# Designing a minibinder against a hydrogenase maturation protease

The target is a bacterial hydrogenase maturation protease, and the binder is a helical minibinder of 65 residues.

Target sequence: MTMRTLIAGFGNVLLSDDGFGVEVVKRLAGSALPAHVETMDVGIGGMDLVLRLMEGFEAIIVVDAVSRGESPGTLYCFAPDAADIHLGAGERIYPHFAEPTRSMKLASVLGYLPDNVTVVGCEPASCELGMSLTHAVDTAADRAVETICKMVGYAG

Starting binder: PDLEKMTKDELIAYFKMLAENYKTVPKGFQPRLEKMTKEQLVALAGMAAIVADEEWRRKNGLPLN

Structure prediction before any mutation:
Amino acid sequence: MTMRTLIAGFGNVLLSDDGFGVEVVKRLAGSALPAHVETMDVGIGGMDLVLRLMEGFEAIIVVDAVSRGESPGTLYCFAPDAADIHLGAGERIYPHFAEPTRSMKLASVLGYLPDNVTVVGCEPASCELGMSLTHAVDTAADRAVETICKMVGYAG
Amino acid sequence: PDLEKMTKDELIAYFKMLAENYKTVPKGFQPRLEKMTKEQLVALAGMAAIVADEEWRRKNGLPLN
């Protein structure tokens, strides 16, 4: 069974490791991915993602820097909590909601968030001004590419 | 503006004004907007307004909210 899958890279490439998601998607775009798998450089432009999802996907892999207090470069792979992908009763989308949460909540309200949502995250070392990943996160980006390729299959 | 007081037609027009420069245009977008509930249009236009304000602030060197 092939599921139409979008791999969406989030983050600000001007803030060092916050650019992890975008960098992973960039590396994946150079890989031989199956025809049913697409990549998207979302960056900080979450509305473009929501509009893209209206075209219909069965799965989304969100790639983003995720801080849980582990060593820099630690990779995470998880399904987000319901509170991160749905608006609660009476809740609105507010400016302080961070991406990708804000975009996922809107997509869910509009009925276009796929049921299959996975986050591939990496613990950042630094999110100070900078155009490149720190060494630990740069190394982890290659491991994230390998992990994602295994999740969606290789084109061969 | 108070989006909850707007009609659906007003919300669609407002969203289209905010979305003038978006890179992504879904197929059949106008019919999809017309089928949305008011609550969906409020959410859509509300986020579009937030994003537009953030883009304007970035271009002018202002802090985000």
């Amino acid at each position: 069974m092939t599921m139409r899958t979008l791999i969406a890279g989030f983050g600000n490439v001007l803030l060092s490791d916050d650019g992890f998601g975008v960098e992973v998607v960039k590396r994946l775009a150079g890989s031989a991915l199956p025809a049913h798998v697409e990549t998207m450089d979302v960056g900080i432009g979450g509305m473009d993602l929501v509009l893209r999802l209206m075209e219909g996907f069965e799965a989304i892999i969100v790639v983003d820097a995720v801080s849980r207090g582990e060593s820099p470069g630690t990779l995470y792979c998880f399904a987000p909590d319901a509170a991160d992908i749905h608006l609660g009763a009476g809740e609105r989308i507010y400016p302080h909601f961070a991406e990708p949460t804000r975009s996922m909540k809107l997509a869910s309200v509009l009925g276009y968030l796929p049921d299959n949502v996975t986050v591939v995250g990496c613990e950042p070392a630094s999110c100070e001004l900078g155009m490149s990943l720190t060494h630990a996160v740069d190394t982890a980006a290659d491991r994230a590419v390998e992990t994602i390729c295994k999740m969606v299959g290789y084109a061969g | 503006p108070d989006l909850e007081k707007m009609t659906k037609d007003e919300l669609i027009a407002y969203f289209k004004m905010l979305a003038e420069n978006y890179k992504t245009v879904p197929k059949g977008f106008q019919p999809r907007l017309e089928k949305m509930t008011k609550e969906q249009l409020v959410a859509l236009a509300g986020m579009a307004a937030i994003v537009a304000d953030e883009e304007w602030r970035r271009k002018n060197g202002l802090p985000l909210n």

The site is a largely helical surface. One stretch of the target contributes G46, M47, D48, V50, L51 and M54, and another contributes E99, R102, S103, L106, V109 and L110.

All structures and outcomes here are computed predictions about the interface, not measurements. Each step changes the reference, the best design so far, and is compared with it.

## Helix 3 and the residues leading into it

Q: What does E39K do to the starting binder?

A: It gives a predicted gain and becomes the reference. Neither glutamate nor lysine at this helix 3 position touches the target steadily, so contacts do not explain the benefit of reversing the charge.

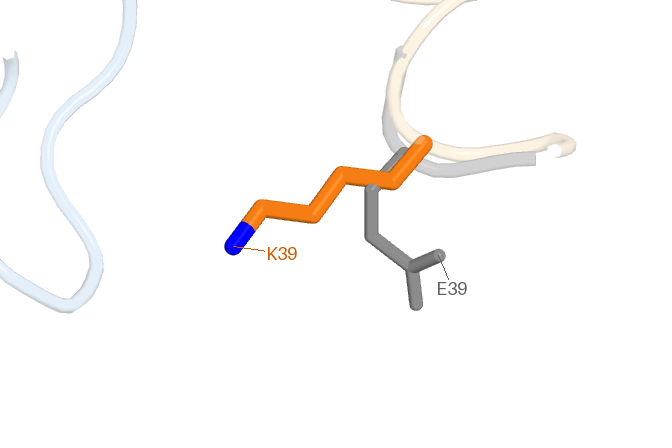
Close-up of E39K, with the old side chain gray and the new one orange; target residues, blue in these close-ups, are too distant to appear here. In every panel, a dashed line is a polar contact in that particular model; the text goes by what most predictions agree on, which may be fewer bonds.

Q: How does F29W/Q40L fare?

A: The predicted loss is large, with no reliable bound arrangement. In the reference, F29 in helix 2 rests on target L51 and M54, while Q40 in helix 3 lies against target V109 and L110 and hydrogen-bonds to the V109 backbone. Tryptophan may be too bulky, and leucine cannot make that bond.

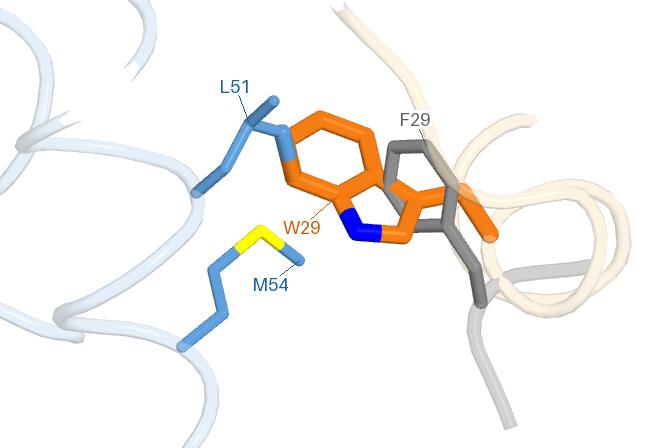
F29W beside target L51 and M54.

Q: What follows from Y22D/A43M?

A: Predicted affinity decreases sharply, and the binder's placement becomes uncertain. Loop residue Y22 covers target M47 and L51, nonpolar partners for which aspartate seems poorly suited. A43 in helix 3 only grazes target L106 and V109, but may lack room to grow.

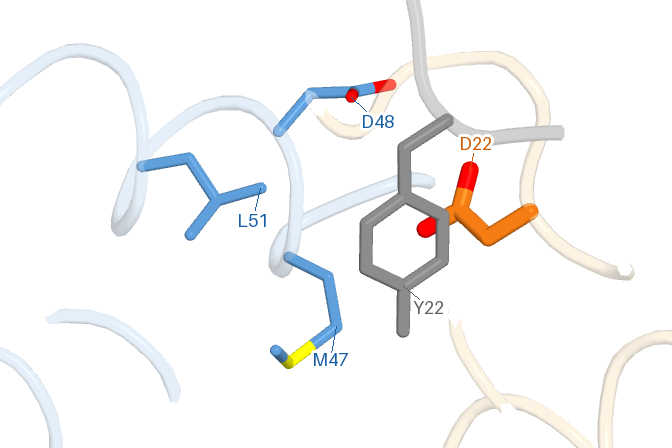
Y22D overlaid on the reference pose, with target M47, D48 and L51.

## The middle of helix 3

Q: What is the effect of M47L/A48N?

A: The pair is predicted to weaken binding greatly, leaving no dependable model of the complex. Binder M47 lies among target M47, R102, S103 and L106, and binder A48 brushes target M47. Branched leucine may fit less well than flexible methionine, or polar asparagine may intrude on a greasy surface.

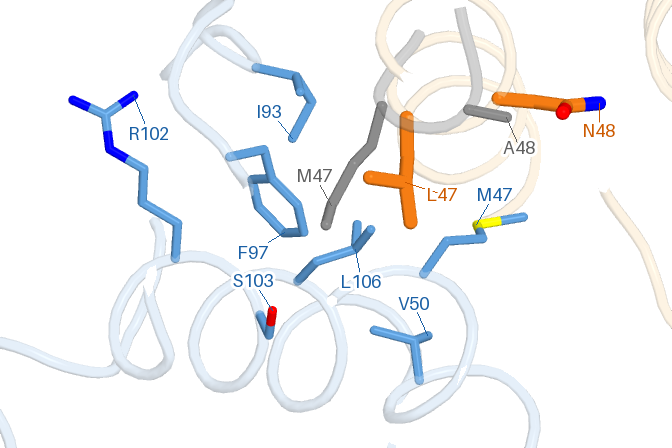
M47L/A48N among target M47, V50, I93, F97, R102, S103 and L106.

Q: And M47F on its own?

A: It brings a predicted loss. The ring keeps the methionine's partners and adds target G46 and I93, while binder L44 gains contact with target M47. Touching more residues evidently does not ensure a better fit, perhaps because the rigid ring adapts less readily.

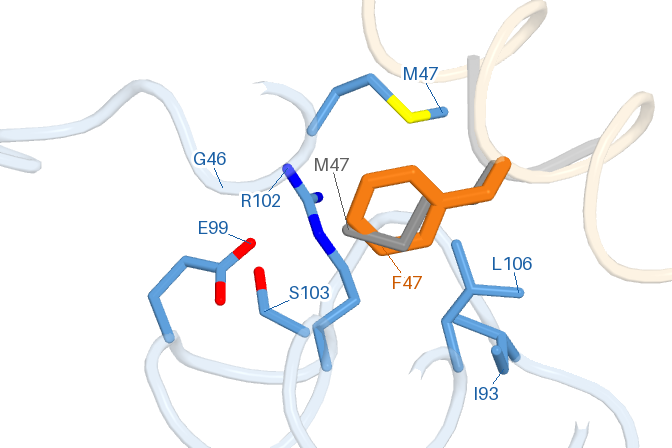
M47F with target G46, M47, I93, E99, R102, S103 and L106.

## Helix 2 and the patch around target M54 and V109

Q: What happens with R32P/A43V?

A: A large predicted loss follows, and the model cannot place the binder with confidence. R32 in helix 2 leans on target M54 and hydrogen-bonds to its backbone and to target Y112. Proline cannot donate these bonds and may distort the helix, while valine at binder position 43 could crowd target L106 and V109.

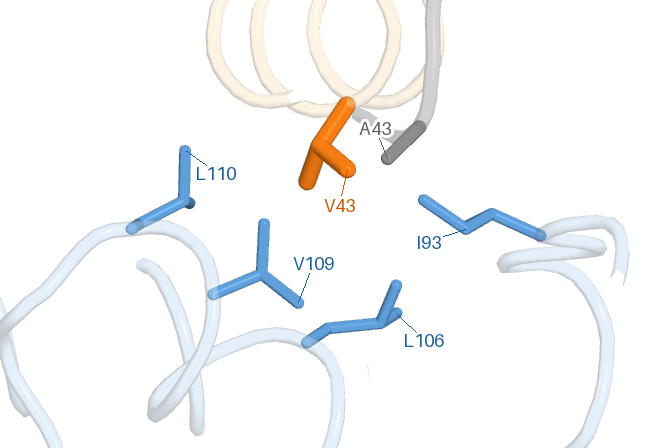
A43V near target I93, L106, V109 and L110.

Q: How does R32E/Q40M compare?

A: Predicted affinity decreases steeply, with no trustworthy pose. Glutamate reverses the charge beside target M54, and methionine gives up the hydrogen bond from binder Q40 to target V109. Both replacements of Q40 remove its amide, which suggests that it matters, though neither is tested alone.

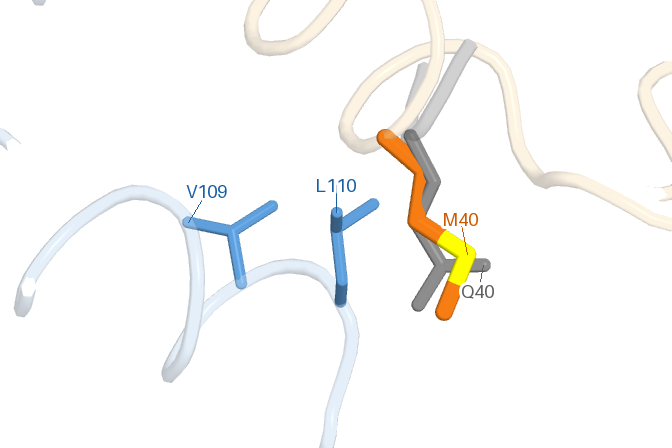
Q40M next to target V109 and L110.

## Around target M47 and R102

Q: What comes of Y22F/V51R?

A: It is predicted to weaken binding severely, and no convincing complex emerges. Phenylalanine keeps the ring that lies on target M47 and L51, dropping only a hydroxyl. V51 in helix 3 lightly touches target R102, so an arginine there could add both crowding and repulsion. That is the likelier cause, but it is not isolated.

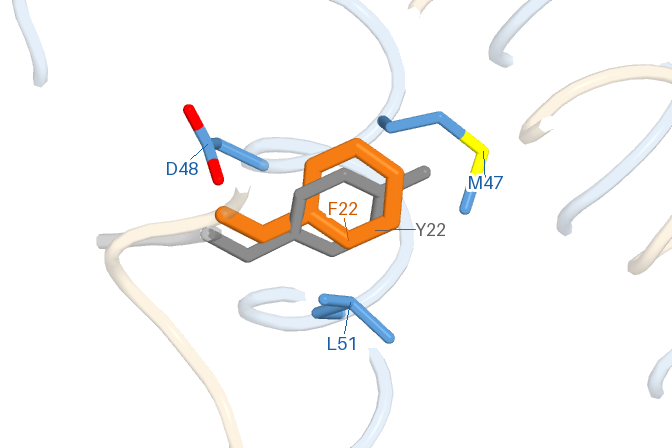
Y22F alongside target M47, D48 and L51.

Q: What about I50V/R58Y, both in helix 3?

A: The result is a predicted loss. Binder I50 sits against target I93, Y94 and P95, whereas the shorter valine merely skims target R102. Binder R58 touches target I44, but tyrosine finds no lasting partner. Reduced packing at either position could be responsible.

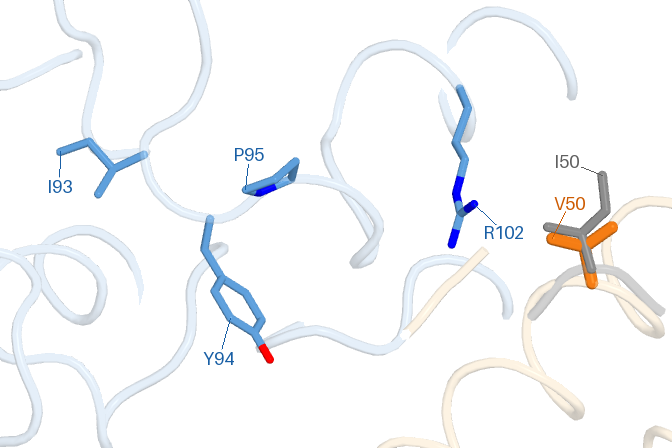
I50V with target I93, Y94, P95 and R102.

Q: Where does A48E/E54D lead?

A: It leads to a large predicted loss and an unresolved binding pose. Binder E54 in helix 3 forms a salt bridge with target R102, and aspartate keeps the charge but may fall short. Glutamate at binder position 48 also puts a charge beside nonpolar target M47.

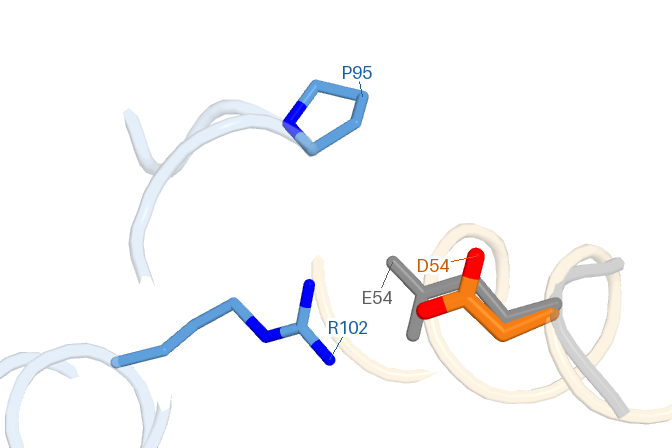
E54D superimposed on the reference pose, with target P95 and R102.

## The loop before helix 2 and its surroundings

Q: What does P26L/M47Y do?

A: Predicted affinity is essentially unchanged, so the reference stays. Loop position 26 trades target L51 and M54 for target M47. Binder V25 and F29 also reach that methionine, while Y22 disengages and R32 loses its backbone hydrogen bond. Binder Y47 keeps the old partners, adds target I93 and hydrogen-bonds to target E99. The gains and losses may cancel.

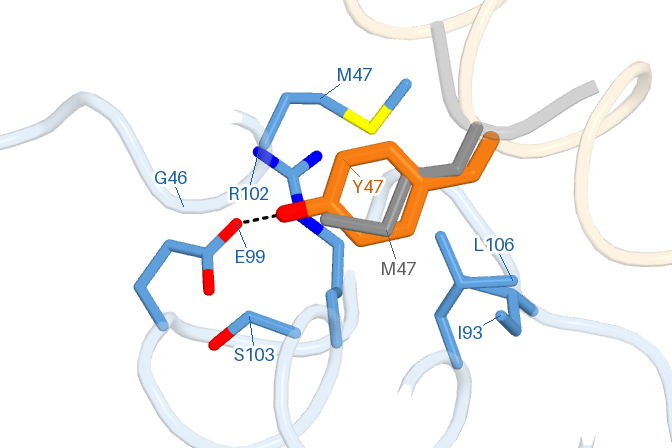
M47Y amid target G46, M47, I93, E99, R102, S103 and L106.

Q: How does P26L/K59A turn out?

A: It is predicted to strengthen binding, and both changes enter the reference. Binder L26, V25 and F29 again settle on target M47, with V25 also reaching target D48. Binder Y22 lets go, and L44 leaves target L110. Position 59 in helix 3 makes no steady contact before or after. The loop shift probably comes from P26L, since it appears in both pairings, but the gain cannot be assigned to one change.

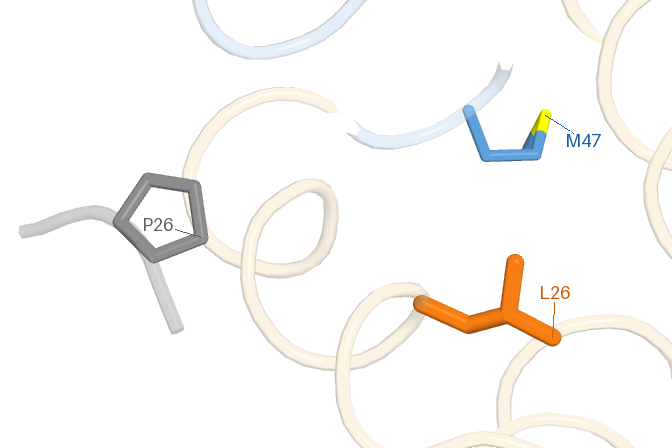
P26L beside target M47, with the earlier binder laid onto the new pose.

Q: What is the outcome of F15Y/M36Y?

A: Predicted affinity holds about level, and neither change is kept. In helix 1, F15 has no steady contact in this reference, and tyrosine just grazes target M47. Loop residue Y36 preserves the methionine's contact with target L110 and adds a hydrogen bond to target Y112. Binder K39 takes over from A43 against target V109.

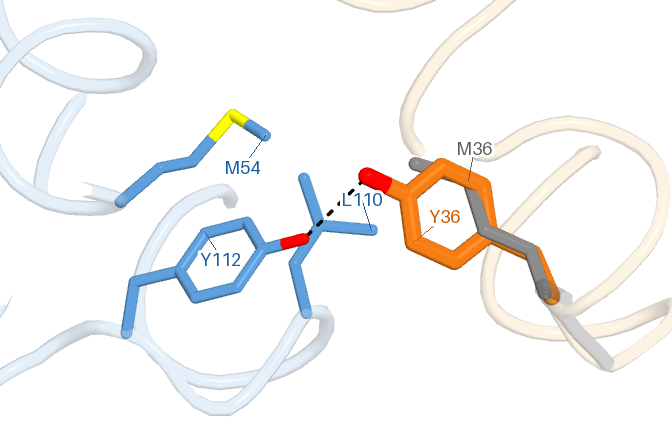
M36Y with target M54, L110 and Y112.

Q: And F15Y/L26P?

A: The predicted loss is large, with no well-defined bound state. Proline replaces the leucine lying on target M47, and binder position 15 gains a hydroxyl. Each residue has appeared in a well-placed design, so the combination may be at fault; the contacts do not say why.

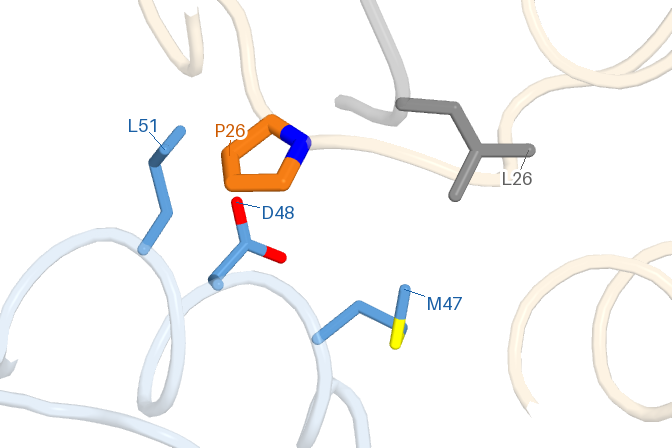
L26P overlaid on the reference pose, with target M47, D48 and L51.

## Helices 3 and 2 and the adjoining loop

Q: What does W56F do?

A: It makes no appreciable predicted difference and is not carried forward. Neither ring at this helix 3 position contacts the target steadily, which probably explains the tolerance.

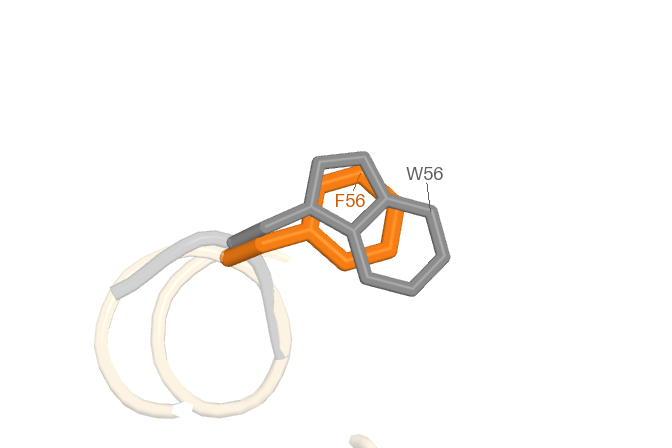
W56F, with no target residue close enough to draw.

Q: How does L26P/R32Y fare?

A: Predicted affinity increases, making this the reference. Binder P26 spans target M47, D48 and L51, where leucine touches only M47. Y32 rests on target M54 as arginine does, and an aromatic ring plausibly suits that methionine. Binder F15 and L44 gain target M47, while binder M47 and I50 lose target I93. Since L26P also features in a large predicted loss, its value seems to depend on context.

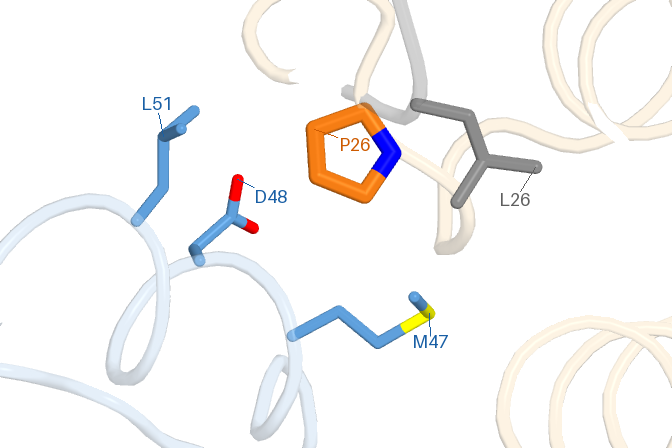
L26P with target M47, D48 and L51.

## What the target wants

The best design carries R32Y/E39K/K59A, with proline restored at position 26. It has a confidently modelled interface and a large predicted gain over the start.

Best binder: PDLEKMTKDELIAYFKMLAENYKTVPKGFQPYLEKMTKKQLVALAGMAAIVADEEWRRANGLPLN

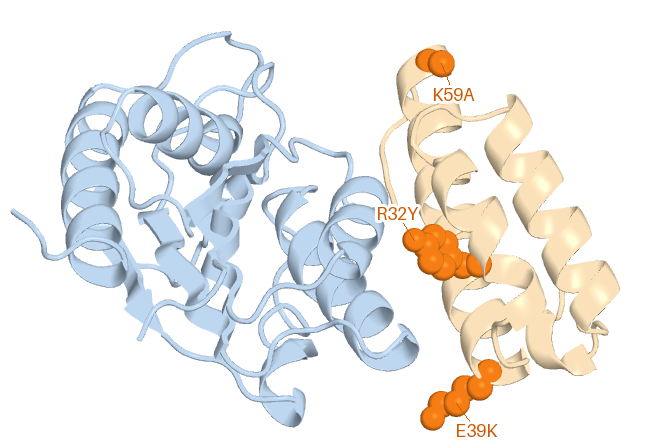
The whole complex, with the target pale blue, the binder pale orange and side chains that differ from the start as orange spheres.

The predictions favor nonpolar cover for target M47, supplied by binder F15, V25, P26, F29, L44, M47, A48 and V51. Binder F29 also spans target V50, L51 and M54, with Y32 joining it on M54. At binder position 47, flexible methionine is favored over phenylalanine for reaching between target M47, R102, S103 and L106.

Around this core, they favor a hydrogen-bonding glutamine at binder position 40 for the target V109 backbone, a small A43 beside it, and a side chain such as M36 that can cover target L110. Binder E54 supplies a long acidic partner for target R102, despite lying near the like charge of target E99. The favored designs also carry K39 and A59, for reasons the contacts leave open.

The changes to avoid, judging from paired changes only, are larger or charged residues at binder positions 43, 48 and 51, tryptophan at 29, proline or glutamate at 32, shorter side chains at 50 and 54, and loss of the amide at 40. Extra contacts or hydrogen bonds do not by themselves ensure a predicted gain.